Binder design against molybdopterin-guanine dinucleotide biosynthesis protein B

A tryptophan on a strand near the end of the target chain is the landmark of this site, offering a broad aromatic face beside a strand edge and a leucine-rich helix. The target is molybdopterin-guanine dinucleotide biosynthesis protein B from Pseudomonadota, possibly just one domain of it. All structures and binding effects here come from calculation, not experiment.

Target sequence: MKVIGIVGWKNSGKTTLASALIRELSGRGLTVNAIKHAHHRVDVDQPGTDSYRHREAGAQEVILAGGQRFAIMHELRGAKEPTLDALLARLGPCDWVVVEG

Starting binder, 87 residues: QAHAGYGSGGKKLYDYDFDPRLFKNFLEALKSEGLQKFVDPILIMASPDLSEEEVEEIFRLVIRLLRRMVEEEEEEEEERRRRRRRR

The predicted pose of the binder on its target:
Amino acid sequence: MKVIGIVGWKNSGKTTLASALIRELSGRGLTVNAIKHAHHRVDVDQPGTDSYRHREAGAQEVILAGGQRFAIMHELRGAKEPTLDALLARLGPCDWVVVEG
Amino acid sequence: QAHAGYGSGGKKLYDYDFDPRLFKNFLEALKSEGLQKFVDPILIMASPDLSEEEVEEIFRLVIRLLRRMVEEEEEEEEERRRRRRRR
């Protein structure tokens, strides 16, 4: 697993660059995973949805699974953010990880 | 060294080592390609287990992508000028 990080100010073009890099590496037949470090609250589900209700009720992790994709939401509740190494360990096998910070 | 003003927990991203000699070469390549506007706002880091050849290859790819981004931005700016003129 090889890791490349793209870090910069908001609106610096890092997302465009990260997306282009993922597209290029995947287009070469490589398996690519990505990590996005968000600076603001991460709202993956909407209030009133079942997954939101489960998180609000106290679930530490909620899996939202469908036929085309799934997501895992881990609620920190004031615990420390995971390290980059911890996040990398949760990803499946790949040739590259693109980290956008 | 430290990237002042970056609002995230920079230790997570700064825990990654990179070869200072290869990073210097990357910065020099940015300047020679006319991409110096990216020197301060974007930092590129690579994991320490990459070979020098692998780092050079990925950095060269990044430079090519940055050039494409600049070219696309220039094309969009030219298109916006045409639309504003209304002629």

The binder lays a strand alongside the target's, with Leu43, Met45 and the following loop's Ser47 making backbone hydrogen bonds to target Val7, Gly5 and Val3. Binder Leu50 and Ile58 rest on target Trp96, and a binder helix covers target Leu17, Ala20, Leu21 and Leu25. Each mutant is made from the incumbent, the best binder so far, and compared with it. Its substitutions are kept only if predicted binding improves.

The first mutant is Tyr16Val/Met69Phe. Binder Tyr16 touches target Val3 and Leu84, while Met69, on the helix, touches target Gly13, Thr16 and Leu17. The pair is predicted to impair binding. Val16 retains only target Leu84, and Phe69 only target Thr16. A shorter side chain and a less adaptable ring could each cost packing.

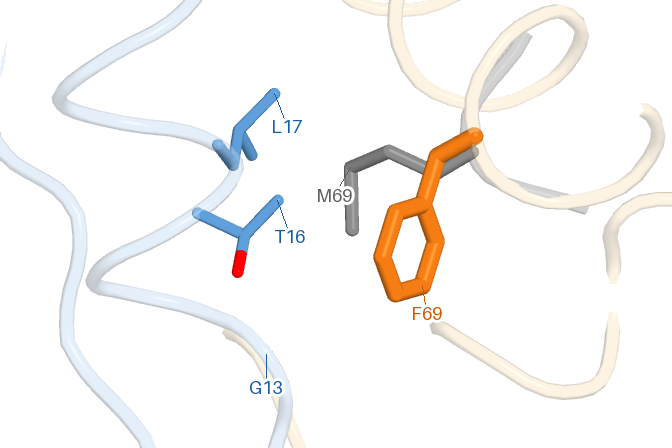
Met69Phe beside target Gly13, Thr16 and Leu17, with the old side chain gray, the new one orange and target residues blue. Here and below, any dashes link polar atoms that lie close in one sampled model; some don't hold up in repeat predictions, and the text doesn't count them.

Ala4Ser/Leu50Ile changes a loop alanine with no lasting contact and the loop leucine lying on target Lys2 and Trp96. Binding is predicted to suffer. Ile50 keeps both partners, but binder Leu65 loses target Leu21 and Met69 loses target Leu17, despite gains elsewhere. Branching near the backbone may shift how the helix sits.

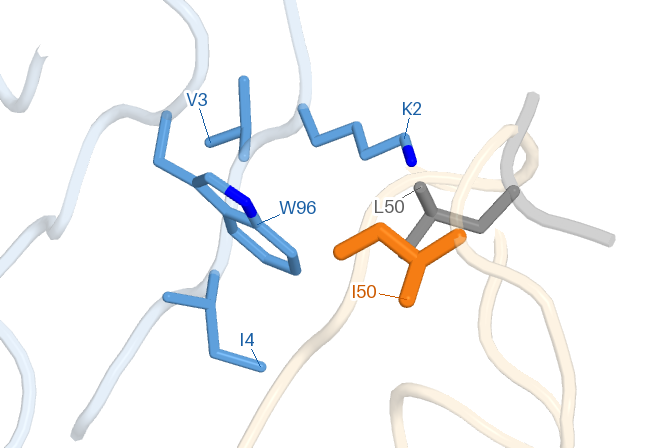
Leu50Ile with target Lys2, Val3, Ile4 and Trp96.

In Leu13Ile/Leu65Met, the first leucine meets target Val7 and Gly101, and the second target Leu17, Ala20 and Leu21. This mutant is predicted to impair binding severely. Ile13 trades target Gly101 for His37, Met65 adds target Glu24, and binder Met69 leaves target Gly13. Other contacts form, so the size of the loss is unexplained.

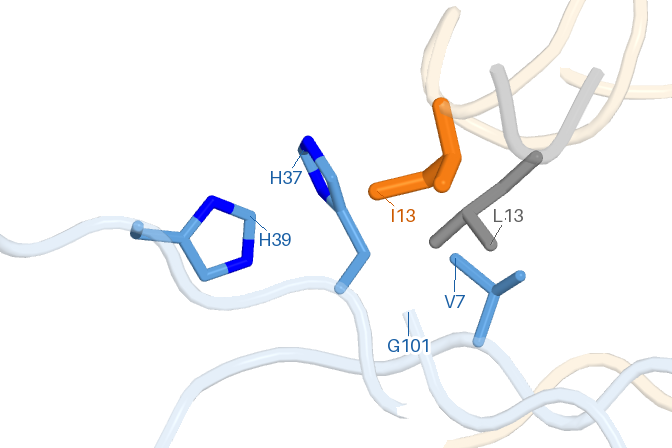
Leu13Ile near target Val7, His37, His39 and Gly101, with the old binder overlaid on the new pose.

Ile42Met/Leu43Ile/Met45Leu alters the binder strand, where Ile42 touches target Ser12 and the other two pair with target Val7 and Gly5. Predicted binding is essentially unchanged. Met42 also reaches target Ile6 and Gly13, and Leu45 settles against target Gly5. The pairing survives, probably because it uses backbone atoms.

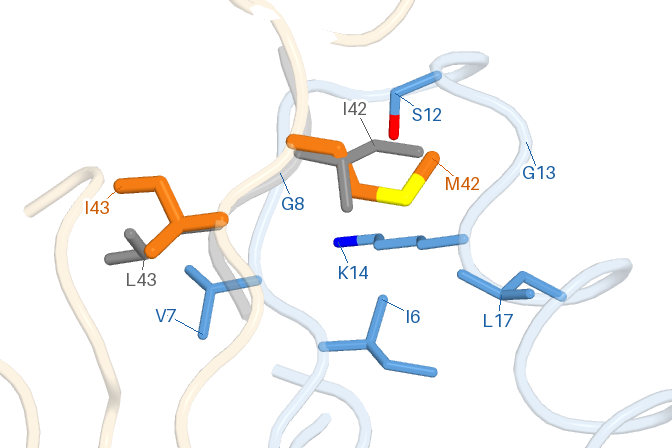
Ile42Met and Leu43Ile with target Ile6, Val7, Ser12 and Gly13.

Ser8Gly/Tyr16Ile replaces a serine with no stable target partner and the tyrosine on target Val3 and Leu84. The predicted effect is neutral. Ile16 holds only target Leu84, while binder Leu13 gains target Val99. The ring at position 16 seems dispensable in this setting.

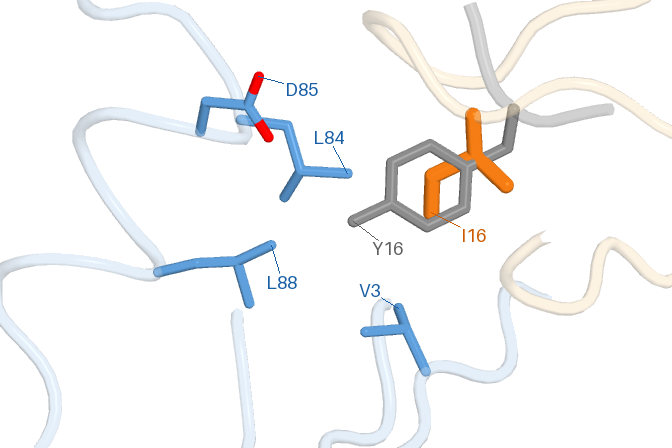
Tyr16Ile with target Val3, Leu84, Asp85 and Leu88.

Ser47Trp/Leu61Tyr replaces the serine hydrogen-bonded to target Val3 and the helix leucine against target Leu21, Glu24 and Leu25. It is predicted to impair binding greatly, and the binder can no longer be placed reliably. Either ring may be too bulky for its position.

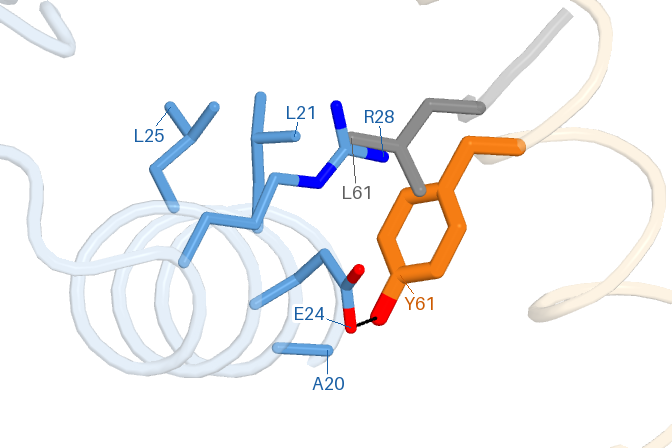
Leu61Tyr with target Leu21, Glu24, Leu25 and Arg28.

In Lys12Arg/Ile44Val, the lysine grazes target Leu84 and the strand isoleucine sits on target Ile4 and Ile6. Binding is predicted to stay about level. Arg12 brushes target Val7, Val44 only skims target Gly5, and binder Leu13 gains target Val99. Position 44 apparently tolerates lighter packing.

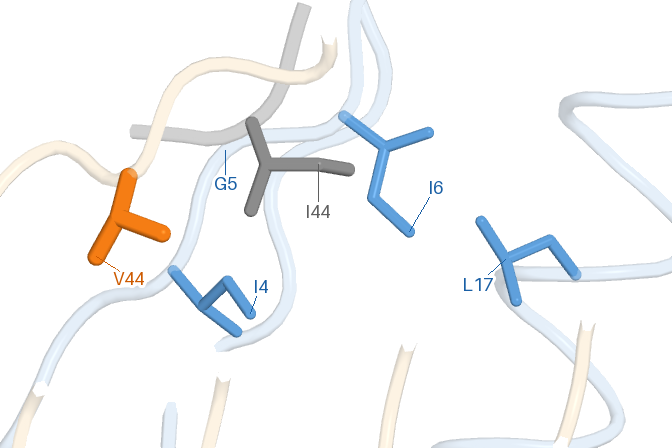
Ile44Val with target Ile4, Gly5, Ile6 and Leu17.

Asp40Tyr/Glu54Gln/Arg64Lys changes three charged binder residues. Asp40 lightly touches target Trp9, Glu54 forms a salt bridge with target Lys2, and Arg64 lies near the like charge of target Arg28. Little change in binding is predicted. Tyr40 has no lasting contact, Gln54 gives up the bridge, and Lys64 remains near target Arg28. The bridge may be worth little, as is common on protein surfaces.

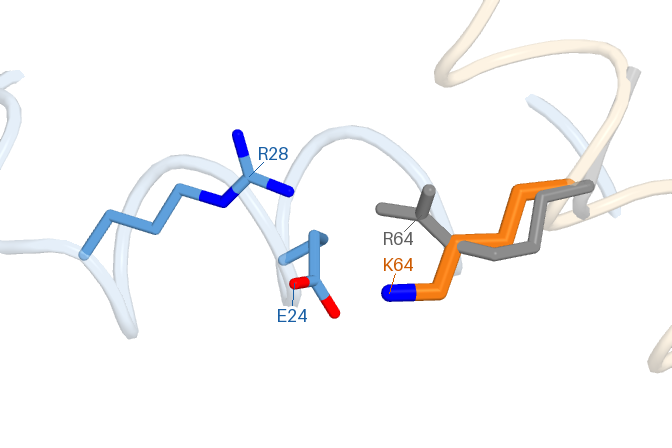
Arg64Lys with target Glu24 and Arg28.

Ser8Asn/Asp40Glu/Met45Gln alters the unengaged serine, the aspartate grazing target Trp9 and the methionine paired with target Gly5. Predicted binding holds steady. Asn8 brushes target Glu81, Glu40 finds no stable partner, and Gln45 keeps the backbone bond, which may be what matters most there.

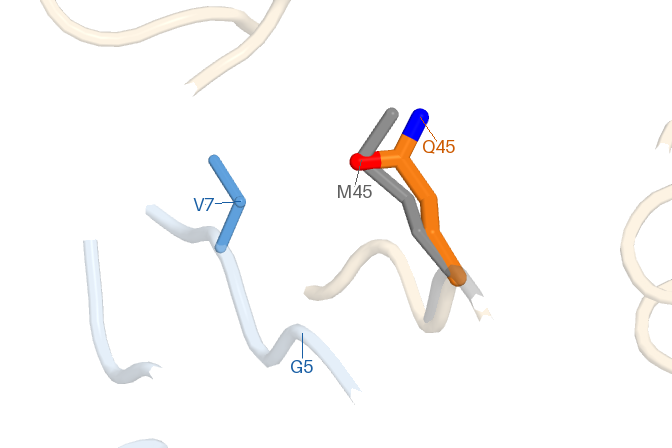
Met45Gln with target Gly5 and Val7.

Ser8Tyr/Leu61Asn/Val62Tyr changes that serine again, along with binder Leu61, on target Leu21, Glu24 and Leu25, and binder Val62, on target Leu17. A severe impairment of binding is predicted, with no dependable model of the complex. A polar amide facing leucines and a ring in a valine's space could each disrupt the packing between helices.

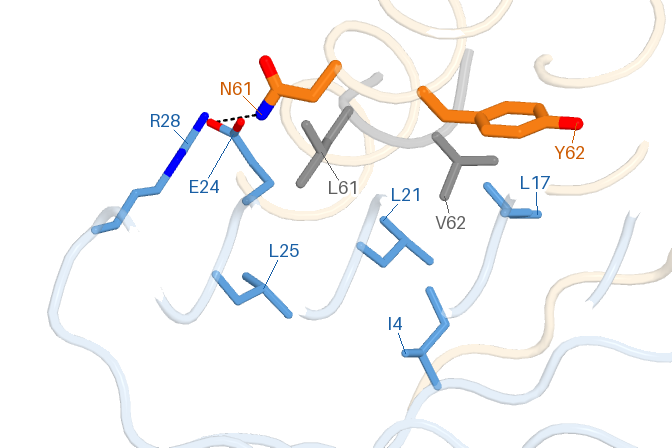
Leu61Asn and Val62Tyr with target Leu17, Leu21, Glu24 and Leu25.

Lys12Arg/Ser47Thr/Met69Asp replaces the lysine near target Leu84, the serine bonded to target Val3 and the methionine over target Gly13, Thr16 and Leu17. It is predicted to impair binding sharply, leaving the bound arrangement uncertain. Since Lys12Arg was tolerated earlier, the likelier causes are a charge against nonpolar surface at 69 or branching at 47.

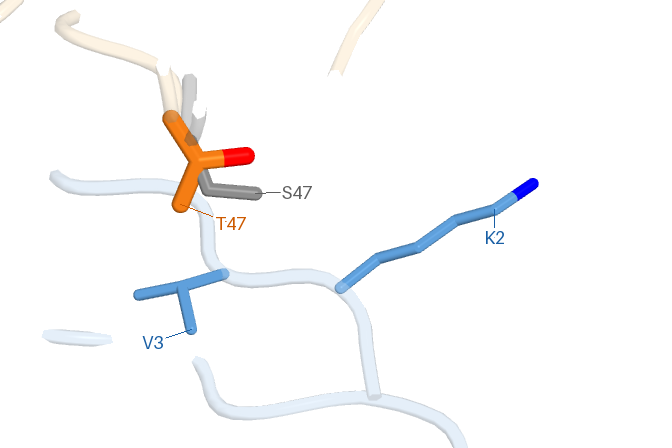
Ser47Thr with target Lys2 and Val3.

Leu50Tyr/Leu66Asn exchanges one leucine on target Lys2 and Trp96 and another on target Leu17. Predicted binding is greatly impaired, and no trustworthy placement emerges. Tyrosine may crowd the tryptophan, or asparagine may be too polar for its leucine neighbor.

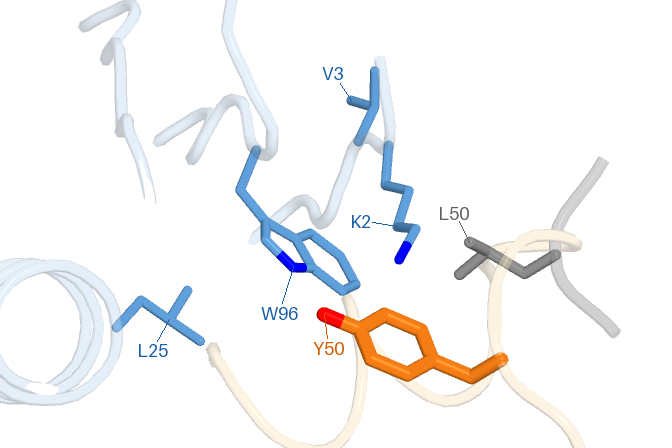
Leu50Tyr near target Lys2, Val3, Leu25 and Trp96, with the mutant overlaid on the incumbent's pose.

Leu13Asp/Leu43Val/Leu65Ile changes the leucine on target Val7 and Gly101, the one paired with target Val7, and the one on target Leu17, Ala20 and Leu21. Together these are predicted to impair binding. Val43 and Ile65 preserve their contacts, but Asp13 moves to target Thr83 and binder Met69 loses target Leu17. A carboxylate is probably a poor cover for target Val7.

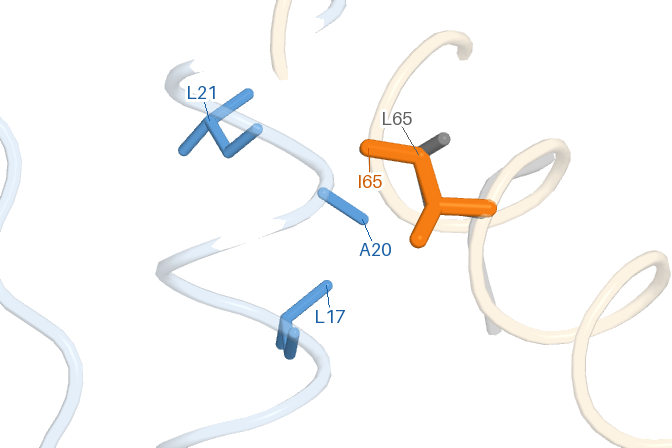
Leu65Ile with target Leu17, Ala20 and Leu21.

Pro41Arg/Asp49Asn flanks the binder strand. The proline makes a backbone hydrogen bond with target Trp9, and the aspartate grazes target Met1. The pair is predicted to improve binding and becomes the incumbent. Asn49 hydrogen-bonds to the backbone of target Met1, while Arg41 loses the proline's bond and only brushes target Val7, Gly8, Trp9 and Ser12. Binder Tyr16 and Phe18 gain target Leu88 and Leu84, respectively. The amide may help by donating a hydrogen bond that aspartate cannot, though neither substitution is tested alone.

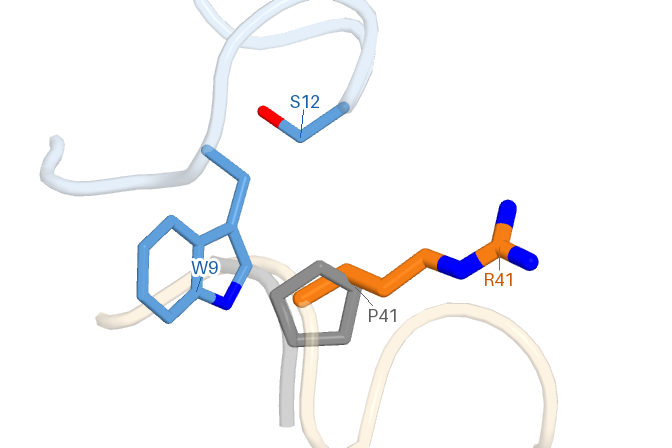
Pro41Arg with target Trp9 and Ser12.

On this incumbent, Leu13Asp/Ser47Leu replaces the leucine now against target Val7 and Val99 and the serine bonded to target Val3. The prediction is impaired binding. Asp13 has no lasting contact, and binder Tyr16 and Phe18 lose packing around target Leu84, Asp85 and Leu88. Leu47 keeps the backbone pairing but has no hydroxyl for the side-chain bond. Either substitution could be responsible.

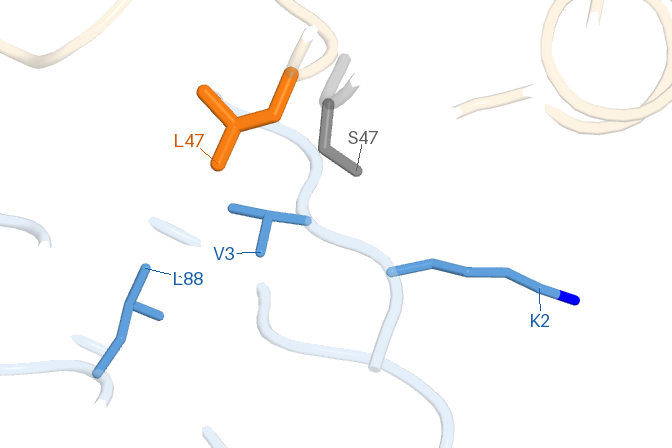
Ser47Leu with target Lys2, Val3 and Leu88.

Arg41His/Ile42Arg/Ile44Val alters the arginine skimming the target's Trp9 loop, the isoleucine on target Ser12 and Leu17, and the isoleucine on target Ile4 and Ile6. This is predicted to impair binding. His41 makes the same light contacts, Arg42 merely grazes target Val7 and Gly8, and Val44 retains target Ile4. With Ile44Val tolerated before, lost nonpolar packing at 42 is a plausible cause.

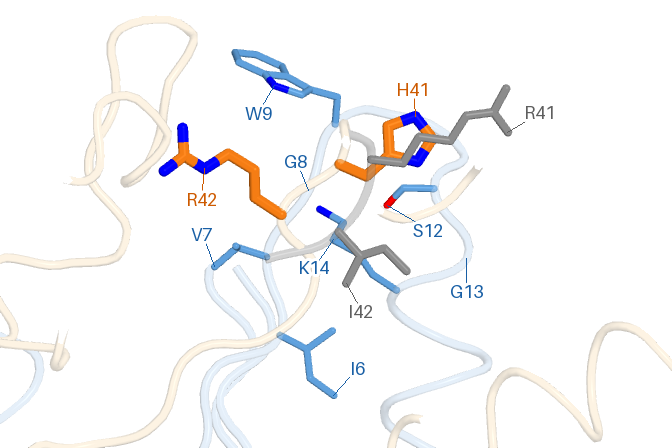
Ile42Arg and Arg41His with target Val7, Gly8, Trp9 and Ser12.

Leu43Phe/Ile44Val/Ala46Phe changes the strand leucine paired with target Val7, the isoleucine on target Ile4 and Ile6, and an alanine that hardly reaches target Val3 and Ile4. Binding is predicted to improve, and all three substitutions join the incumbent. Phe43 keeps the backbone bond, Val44 and Phe46 both lie against target Ile4, and binder Ile42 gains target Gly13. The ring at 46 may fill space that alanine left empty, with valine making room, but their effects cannot be separated from that of Phe43.

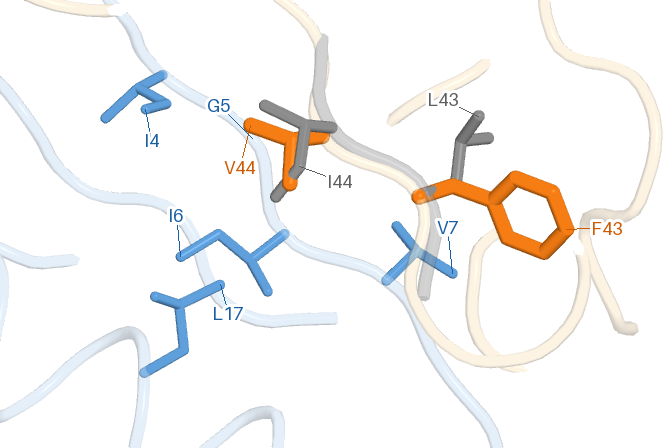
Ile44Val and Leu43Phe with target Ile4, Gly5, Ile6, Val7 and Leu17.

Leu13Glu/Met45His replaces the leucine on target Val7 and Val99 and the methionine that pairs with target Gly5 and now also touches target Val7. It is predicted to impair binding severely. The binder shifts, Glu13 moves to target Leu84, His45 keeps only its backbone bond, and binder Tyr16 loses target Val3, Leu84 and Asp85. Uncovering target Val7 probably unsettles this whole side of the interface.

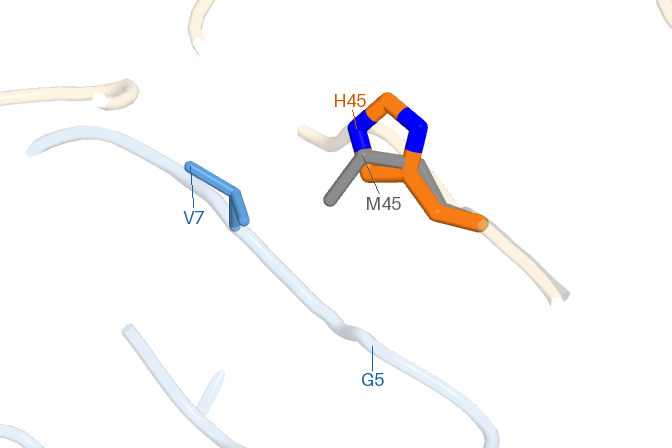
Met45His with target Gly5 and Val7.

The best design overall carries Pro41Arg/Leu43Phe/Ile44Val/Ala46Phe/Asp49Asn. It is predicted to bind far better than the starting binder, and its interface is modelled with confidence.

Final binder: QAHAGYGSGGKKLYDYDFDPRLFKNFLEALKSEGLQKFVDRIFVMFSPNLSEEEVEEIFRLVIRLLRRMVEEEEEEEEERRRRRRRR

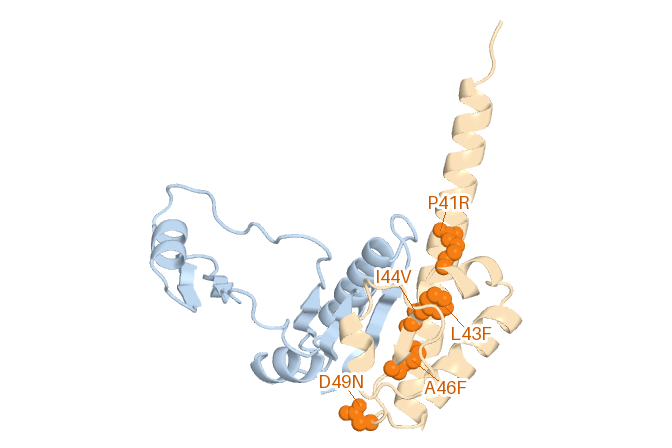
The final complex, with the target pale blue, the binder pale orange and side chains that differ from the start as orange spheres.

The predictions favor a binder that pairs its backbone at positions 43, 45 and 47 with target Val7, Gly5 and Val3, then surrounds that pairing with nonpolar side chains. The preferred strand has isoleucine at 42 and phenylalanines at 43 and 46 with valine at 44, the last two covering target Ile4. Serine at 47 and asparagine at 49 add hydrogen bonds to the target backbone, as does arginine at 41, which reaches target Ser12 in the final model. Leucine is favored at 13 over target Val7 and Val99, and at 50 beside target Trp96. Binder Leu61, Val62, Leu65, Leu66 and Met69 supply an aliphatic face for the target helix.

Binder positions 8 and 40 and the salt bridge from 54 appear more forgiving. The predictions argue against acids at 13 or 69, arginine at 42, larger residues at 47, and rings or polar groups at 50 or on the helix face. Even conservative exchanges among the leucines at 13, 50 and 65 deserve caution. Each of these preferences is inferred from substitutions made in combination.